A tyrosine on one of the target's strands is where our starting nanobody gathers side chains from both CDR1 and CDR2. The target is a DUF2712 domain-containing protein from Bacillus cytotoxicus. Every structure and outcome here is a prediction, with no binding measurements behind it.

The target sequence: MSLKKKFYAGVLTTAMVATAAVPALANNHGDTYFNFSFGSGGGASYTDARQKNDDSSGYVKIGGFYGNVLNAQVRIVGGNYAHVKAEEPNLSTSDVGRGIYLSNYVKESGLNSARLKVSTGKSLDGGGVYGVWSPDSI

The starting nanobody: QVQLQESGGGLVQPGGSLRLSCAASGSIANYFWVGWYRQPPGKQREWVATITKDGKLSYADSVKGRFAISRDNAKNTVYLQMNDLKPEDTAVYYCNAGRPRSDSWGQGTQVTVSS

A model of the two together, with the target as the first chain:
């Protein structure tokens, strides 16, 4: 029965990797730095998940854009990448340095963790955006 | 909250250069970036340049290739080298240290580019 032993070991390893994605975090109105690069085609990038302790708004502040990326859409998503009801403003260079509160329904949707999604459109030669974010504003 | 003080502004002719300095009264290690903004006459304040704590540089399109931001971590000082100045660069220039909920701002230094 060595075949079942080998199969179970392989399956167990794969299943454990899939189930360990959500870390437990203690305090989540402090801010976390992000810096995302995008190619010329744009796309979306997500932060690591952070625990969401209450139903308060998320928060983002853009520190800068670089290259030919001049704006980005931002939204709070569930830690499982679920696109719950949420604001998704388009922020530009005129928003650099301004704190933005992001309404979302992550906690109300029964989720206990959140990510910041940052997305851009096409640009000549690409670029990026950096800032800080928090899943809870309180 | 650190105190920020700008210096190095003045009157300069088009094509000229100025170097702005921003001295912090204490550690800015809790700040993810520091940078420069400016407020042209009769306009809203606009972003100019930012440098992150890990050294990433960012510039507004209107100043790319003409301005250079740098920092000296040992002196808690940020610099803005401004070359090939144009009349549209006329503004009060403000130093900023970015933090999560409340920014620190300097009092501003006037830069006037006039023939």
């Amino acid at each position: 029965m060595s075949l079942k032993k080998k199969f179970y070991a392989g399956v167990l390893t794969t299943a454990m990797v899939a189930t360990a994605a959500v870390p437990a975090l203690a305090n989540n109105h402090g801010d976390t730095y992000f810096n995302f690069s995008f190619g010329s085609g744009g796309g979306a990038s997500y932060t690591d998940a952070r625990q969401k302790n209450d139903d308060s708004s998320g928060y983002v502040k853009i520190g800068g854009f670089y290259g030919n990326v001049l704006n980005a859409q931002v939204r709070i998503v569930g830690g499982n990448y679920a696109h719950v009801k949420a604001e998704e403003p388009n922020l530009s260079t005129s928003d650099v340095g301004r704190g933005i509160y992001l309404s979302n329904y992550v906690k109300e949707s029964g989720l206990n963790s959140a990510r910041l999604k940052v997305s851009t459109g096409k640009s000549l030669d690409g670029g990026g955006v950096y800032g800080v974010w928090s899943p809870d504003s309180i | 909250q650190v105190q920020l003080q700008e210096s190095g502004g003045g009157l300069v002719q088009p094509g000229g250069s100025l170097r702005l300095s921003c001295a912090a009264s204490g550690s800015i290690a809790n700040y993810f970036w520091v940078g420069w903004y400016r407020q042209p006459p009769g306009k809203q304040r606009e972003w100019v340049a930012t440098i992150t704590k890990d050294g990433k540089l960012s510039y507004a399109d209107s100043v790319k290739g003409r301005f250079a931001i740098s920092r000296d971590n040992a002196k808690n000082t940020v610099y803005l080298q401004m070359n090939d100045l144009k009349p549209e660069d006329t503004a009060v220039y403000y130093c900023n240290a970015g933090r999560p909920r409340s920014d620190s701002w300097g009092q501003g230094t006037q830069v006037t580019v006039s023939s």

Numbering runs sequentially along each chain, not by an antibody scheme, which makes that tyrosine the target's Y130. Substitutions are always in the binder, and each design is compared with the baseline, the best design so far.

What happens if we make F32L in CDR1 and T52I in CDR2 together? The design ranks far lower. The binder's F32 rests against the target's Y33 and V132, and its T52 against Y130, but the variant cannot be placed reliably. Either substitution could be responsible.

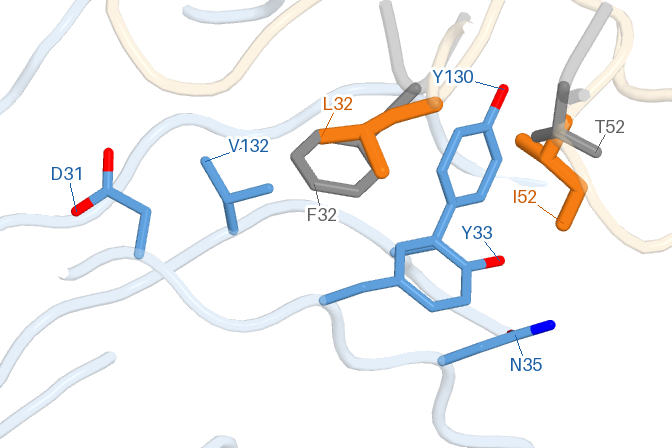
F32L and T52I near target Y33, Y130 and V132, with old side chains in gray, new ones in orange and target residues in blue. These views use one predicted model apiece and draw its polar contacts as dashes; the text counts only contacts that most of the models share.

How does T50L, in CDR2, fare? By the model, it is far less likely to bind. The threonine hydrogen-bonds to the backbone of target G63 and lies against Y130; with leucine, no dependable complex emerges. Leucine is larger and has no hydroxyl, and either difference may matter so close to a backbone.

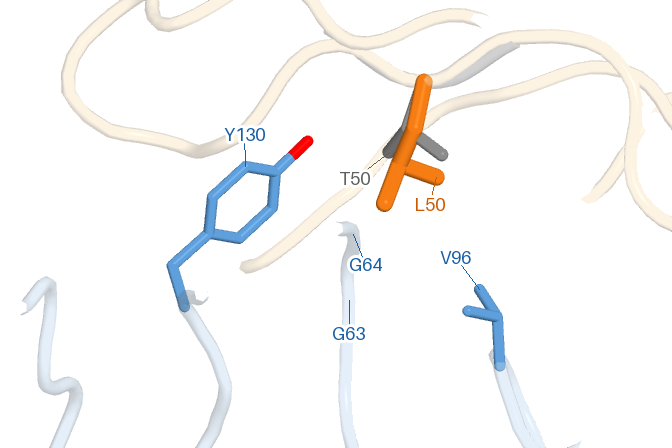
T50L laid onto the earlier pose, with target G63, G64 and Y130.

What about R101F, in CDR3? Predicted binding is much weaker. The arginine forms a salt bridge with target D31 and leans on target Y59, while the variant's position is uncertain. Phenylalanine cannot pair with a charge, but this result alone does not show that the bridge is needed.

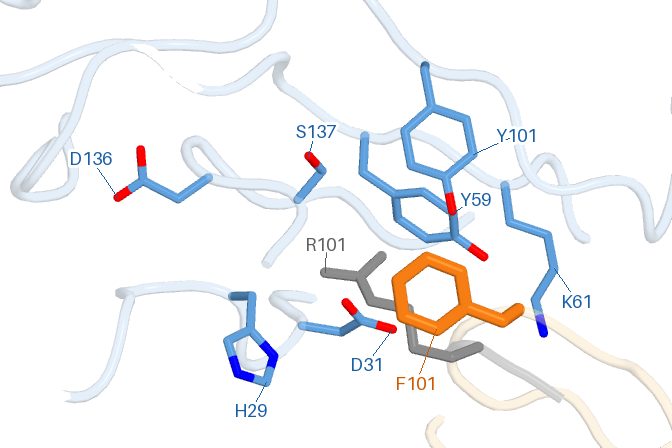
R101F near target D31, Y59 and K61.

Where does S58M, in CDR2, leave us? It is inferior by the score. The serine fits against target G64 and Y130, hydrogen-bonding to the latter. Methionine yields no trustworthy arrangement, perhaps because there is too little room for it.

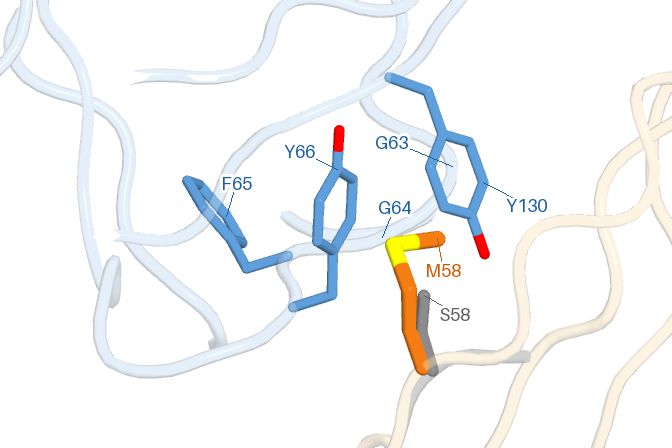
S58M laid onto the earlier pose, with target G64, Y66 and Y130.

And K56T, in the same loop? It ranks higher and becomes the baseline. Like the lysine, the threonine touches target Y66 and Y130, but it adds a hydrogen bond to N35. A short, branched polar side chain seems to suit this spot better than a long, flexible one.

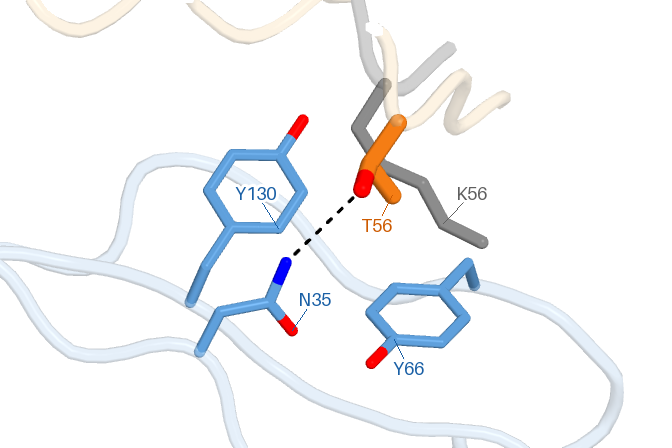
K56T among target N35, Y66 and Y130.

What does R101K do to this new baseline? Predicted binding is about the same, so arginine stays. Lysine keeps the contact with target Y59 but gives up the salt bridge to D31 and a hydrogen bond that the arginine now makes to S134. Those polar links appear dispensable here.

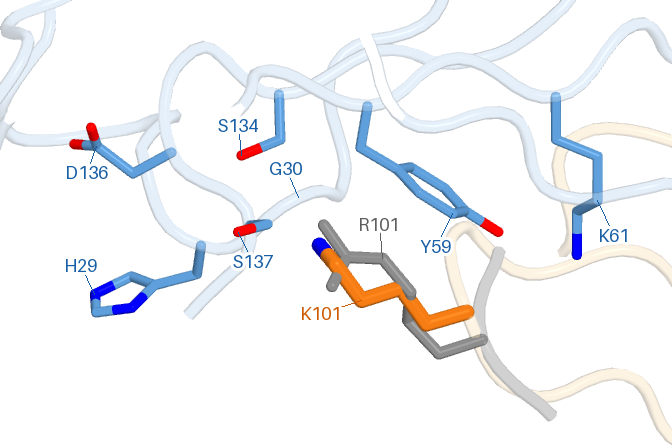
R101K near target Y59, K61 and S134.

How does L57I, in CDR2, compare? It ranks level with the baseline and is not kept. Both leucine and isoleucine only graze target Y66, so reshaping this side chain probably changes little at the interface.

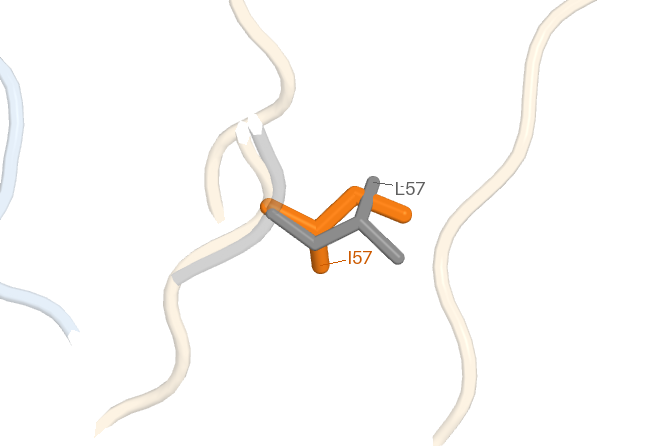
L57I, with no target residue close enough to be drawn.

What if CDR3 takes both P100W and R101T? The design is about as likely to bind, by the model, and the baseline stands. The proline touches target D31 and V132, and its backbone bonds to target Y59 and K61; tryptophan merely brushes D31 and K61. T101 replaces the arginine's contacts with backbone hydrogen bonds to D31 and K61, and the binder's framework Y37 reaches target V96 and G97. Gains and losses may cancel.

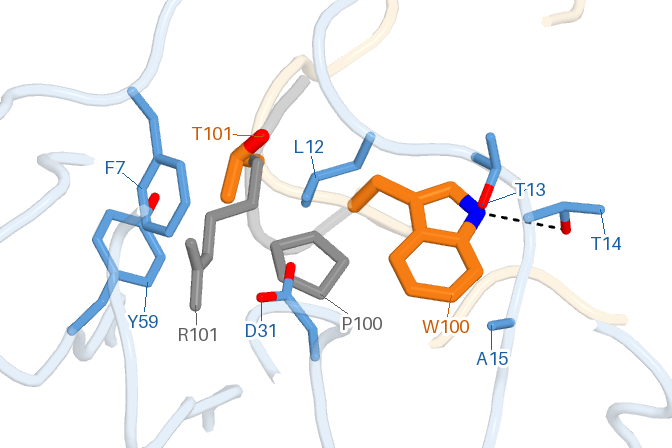
P100W and R101T near target D31 and Y59, with the old binder laid onto the new pose.

What becomes of R101F when it is paired with F32Y? The design is comparable by the score, and neither substitution is kept. The binder's Y32 meets target Y33 and V132 as phenylalanine did. F101 lies against target Y59 and S137 and bonds to Y59 through its backbone. So phenylalanine can be tolerated at 101, though we cannot tell whether F32Y or the inherited K56T makes the difference.

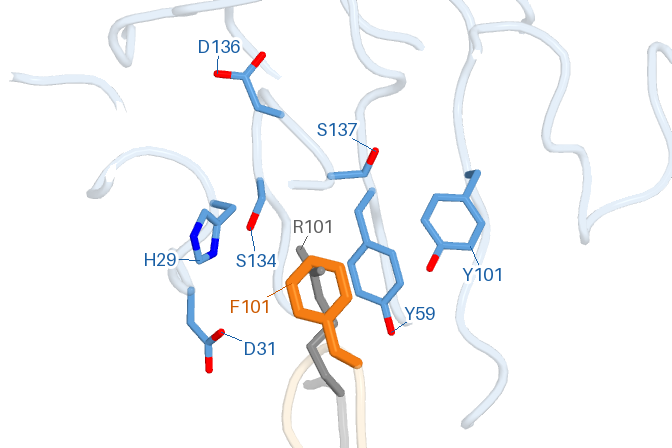
R101F near target D31, Y59 and S137.

What follows from W33S in CDR1 together with T50F? Predicted binding is much weaker. The binder's W33 covers target K61 through G63 and Y130 through V132, while T50 bonds to the G63 backbone. The variant has no reliable placement. Removing the broad ring or crowding position 50 could each explain that.

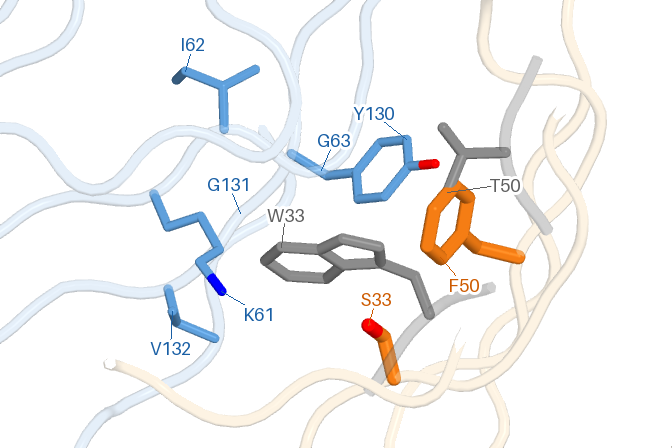
W33S and T50F near target K61, G63, Y130 and V132.

How much does T56S, the removal of one methyl group, matter? The design ranks far lower. Serine only skims target N35, losing threonine's hydrogen bond and its contacts with Y66 and Y130; the binder's W33 also leaves Y130. The methyl plausibly both fills space by the rings and holds the hydroxyl in position.

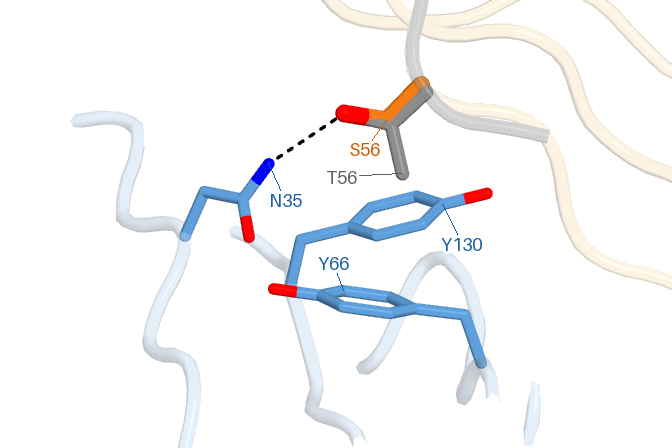
T56S among target N35, Y66 and Y130.

What does S58V bring? It is less likely to bind, by the model. Valine touches target Y66 in place of serine's partners, G64 and Y130. CDR2 gains contacts with target Y33, but the binder's framework W47 loses G64 and V96. As with methionine, bulk seems the trouble, here apparently shifting the binder.

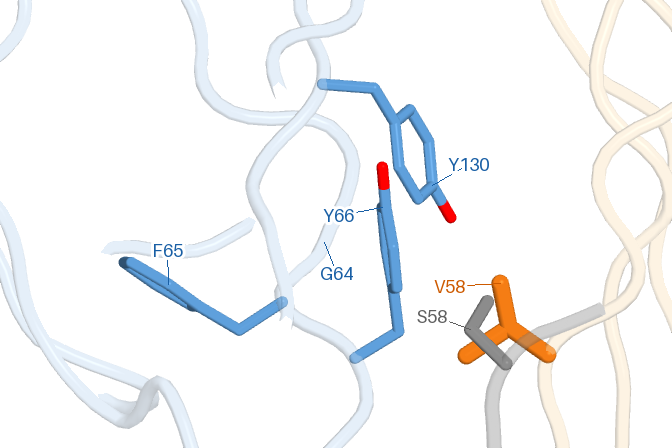
S58V near target G64, Y66 and Y130.

Does the charge reversal R99E, in CDR3, register? Predicted binding is essentially unchanged, and arginine is retained. Both residues hydrogen-bond to target K61 through their backbone, which probably explains why the side chain matters so little.

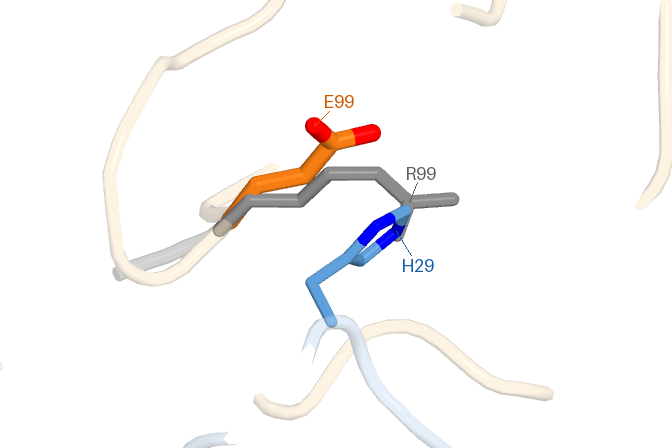
R99E near target H29, with the old binder laid onto the new pose.

And how does S58A do? It is superior by the score and becomes the baseline. Alanine gives up serine's hydrogen bond to target Y130 but nestles against G64, Y66 and Y130, while the binder's T50 gains hydrogen bonds to Y130. Taken with methionine and valine, this suggests that a close, small fit counts for more here than a hydroxyl.

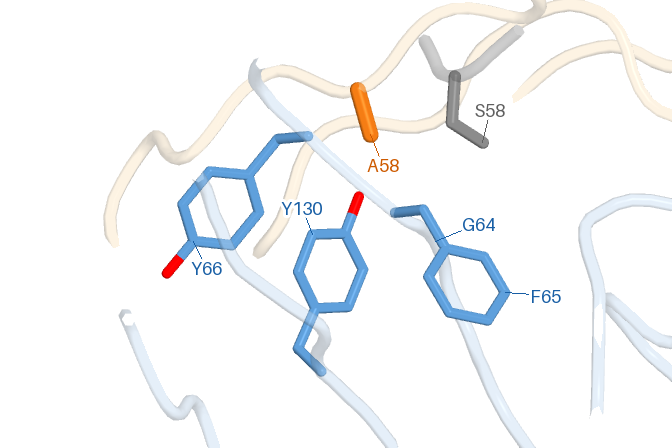
S58A among target G64, Y66 and Y130.

What do we get from T56V with D103I in CDR3? The design is far less likely to bind, by the model, and its position is uncertain. Valine keeps threonine's shape but cannot make its hydrogen bond to target N35, and isoleucine cannot make aspartate's salt bridge to target K61. We cannot divide the loss between them.

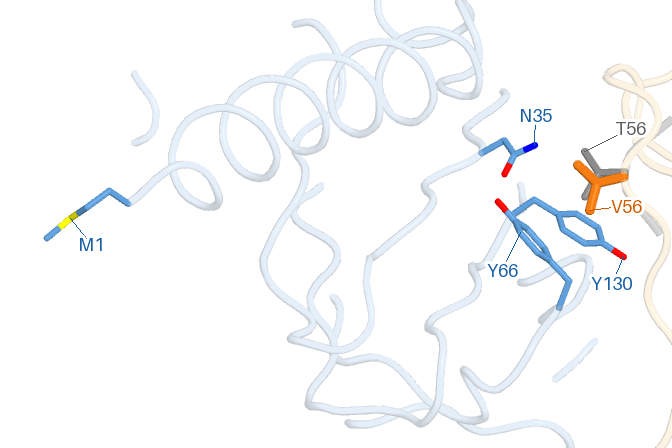
T56V near target N35, Y66 and Y130.

How do W33H and L57M fare as a pair? They rank far lower. Histidine still reaches target G63, Y130 and G131, but lacks tryptophan's contacts with K61, I62 and V132. Methionine, much like leucine, stays at the fringe, just brushing Y66 and Y130. The smaller ring is the likelier cause, though it is not tested alone.

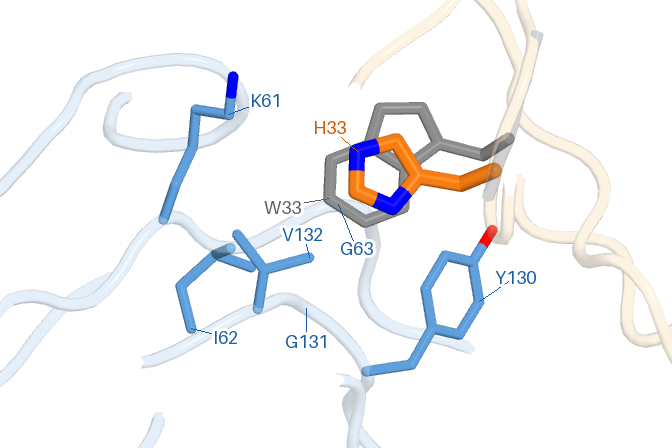
W33H near target K61, G63, Y130 and V132.

What happens with T52D and K53F, side by side in CDR2? Predicted binding is stronger, and both enter the baseline. T52 simply rests on target Y130; aspartate keeps that contact, adds one with Y33, and hydrogen-bonds to Y33 and N35. K53 has no lasting partner, whereas phenylalanine settles against target Y33. The binder's W47 also gains target F65, and its T56 backbone bonds to Y130. Both substitutions look useful, but the credit belongs to the pair.

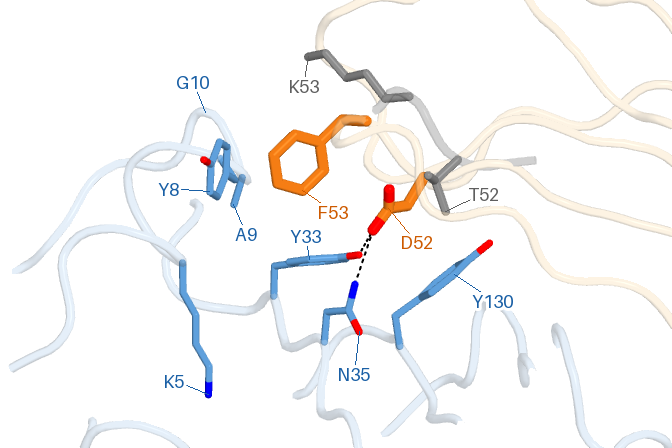
T52D and K53F near target Y33, N35 and Y130.

What about Y59F, at the binder's own position 59? It ranks about the same and is not adopted. Either ring only just reaches target F65, so the hydroxyl seems to contribute little.

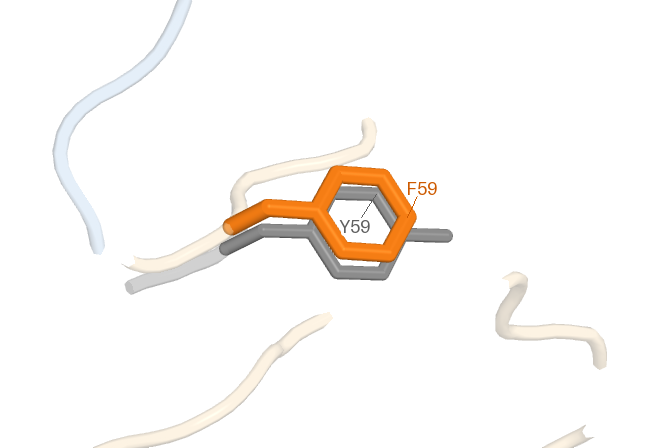
Y59F, with no target residue close enough to be drawn.

The best design therefore carries T52D, K53F, T56 in place of K56, and S58A, all in CDR2. It ranks far higher than the start, and its interface is predicted with confidence.

Its sequence: QVQLQESGGGLVQPGGSLRLSCAASGSIANYFWVGWYRQPPGKQREWVATIDFDGTLAYADSVKGRFAISRDNAKNTVYLQMNDLKPEDTAVYYCNAGRPRSDSWGQGTQVTVSS

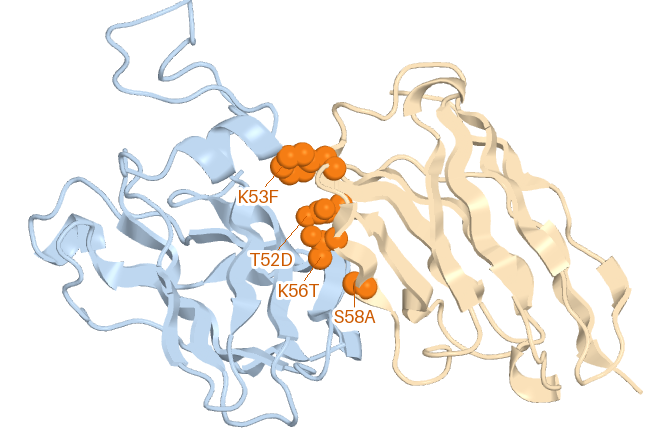
The final complex, with the target in pale blue, the binder in pale orange and side chains that differ from the start as orange spheres.

So what does this target want from a binder? The predictions favor a close fit around its Y130 and the neighboring strands. On the binder, that means a broad tryptophan at 33, a threonine at 50 bonding to the target's G63 backbone, a threonine at 56 offering both a hydroxyl to N35 and a methyl near the tyrosines, and a small alanine at 58. Aspartate at 52 and phenylalanine at 53 are favored together, engaging target Y33 and N35. The binder's aromatic residue at 32, framework W47 and D103 salt bridge to K61 support this core, though their separate worth is not established.

Binder positions 57, 59 and 99 accept the alternatives tried, and 100 and 101 can vary in some backgrounds. The predictions argue against bulk at 50 or 58, against serine at 56 and, less directly, against a smaller side chain at 33.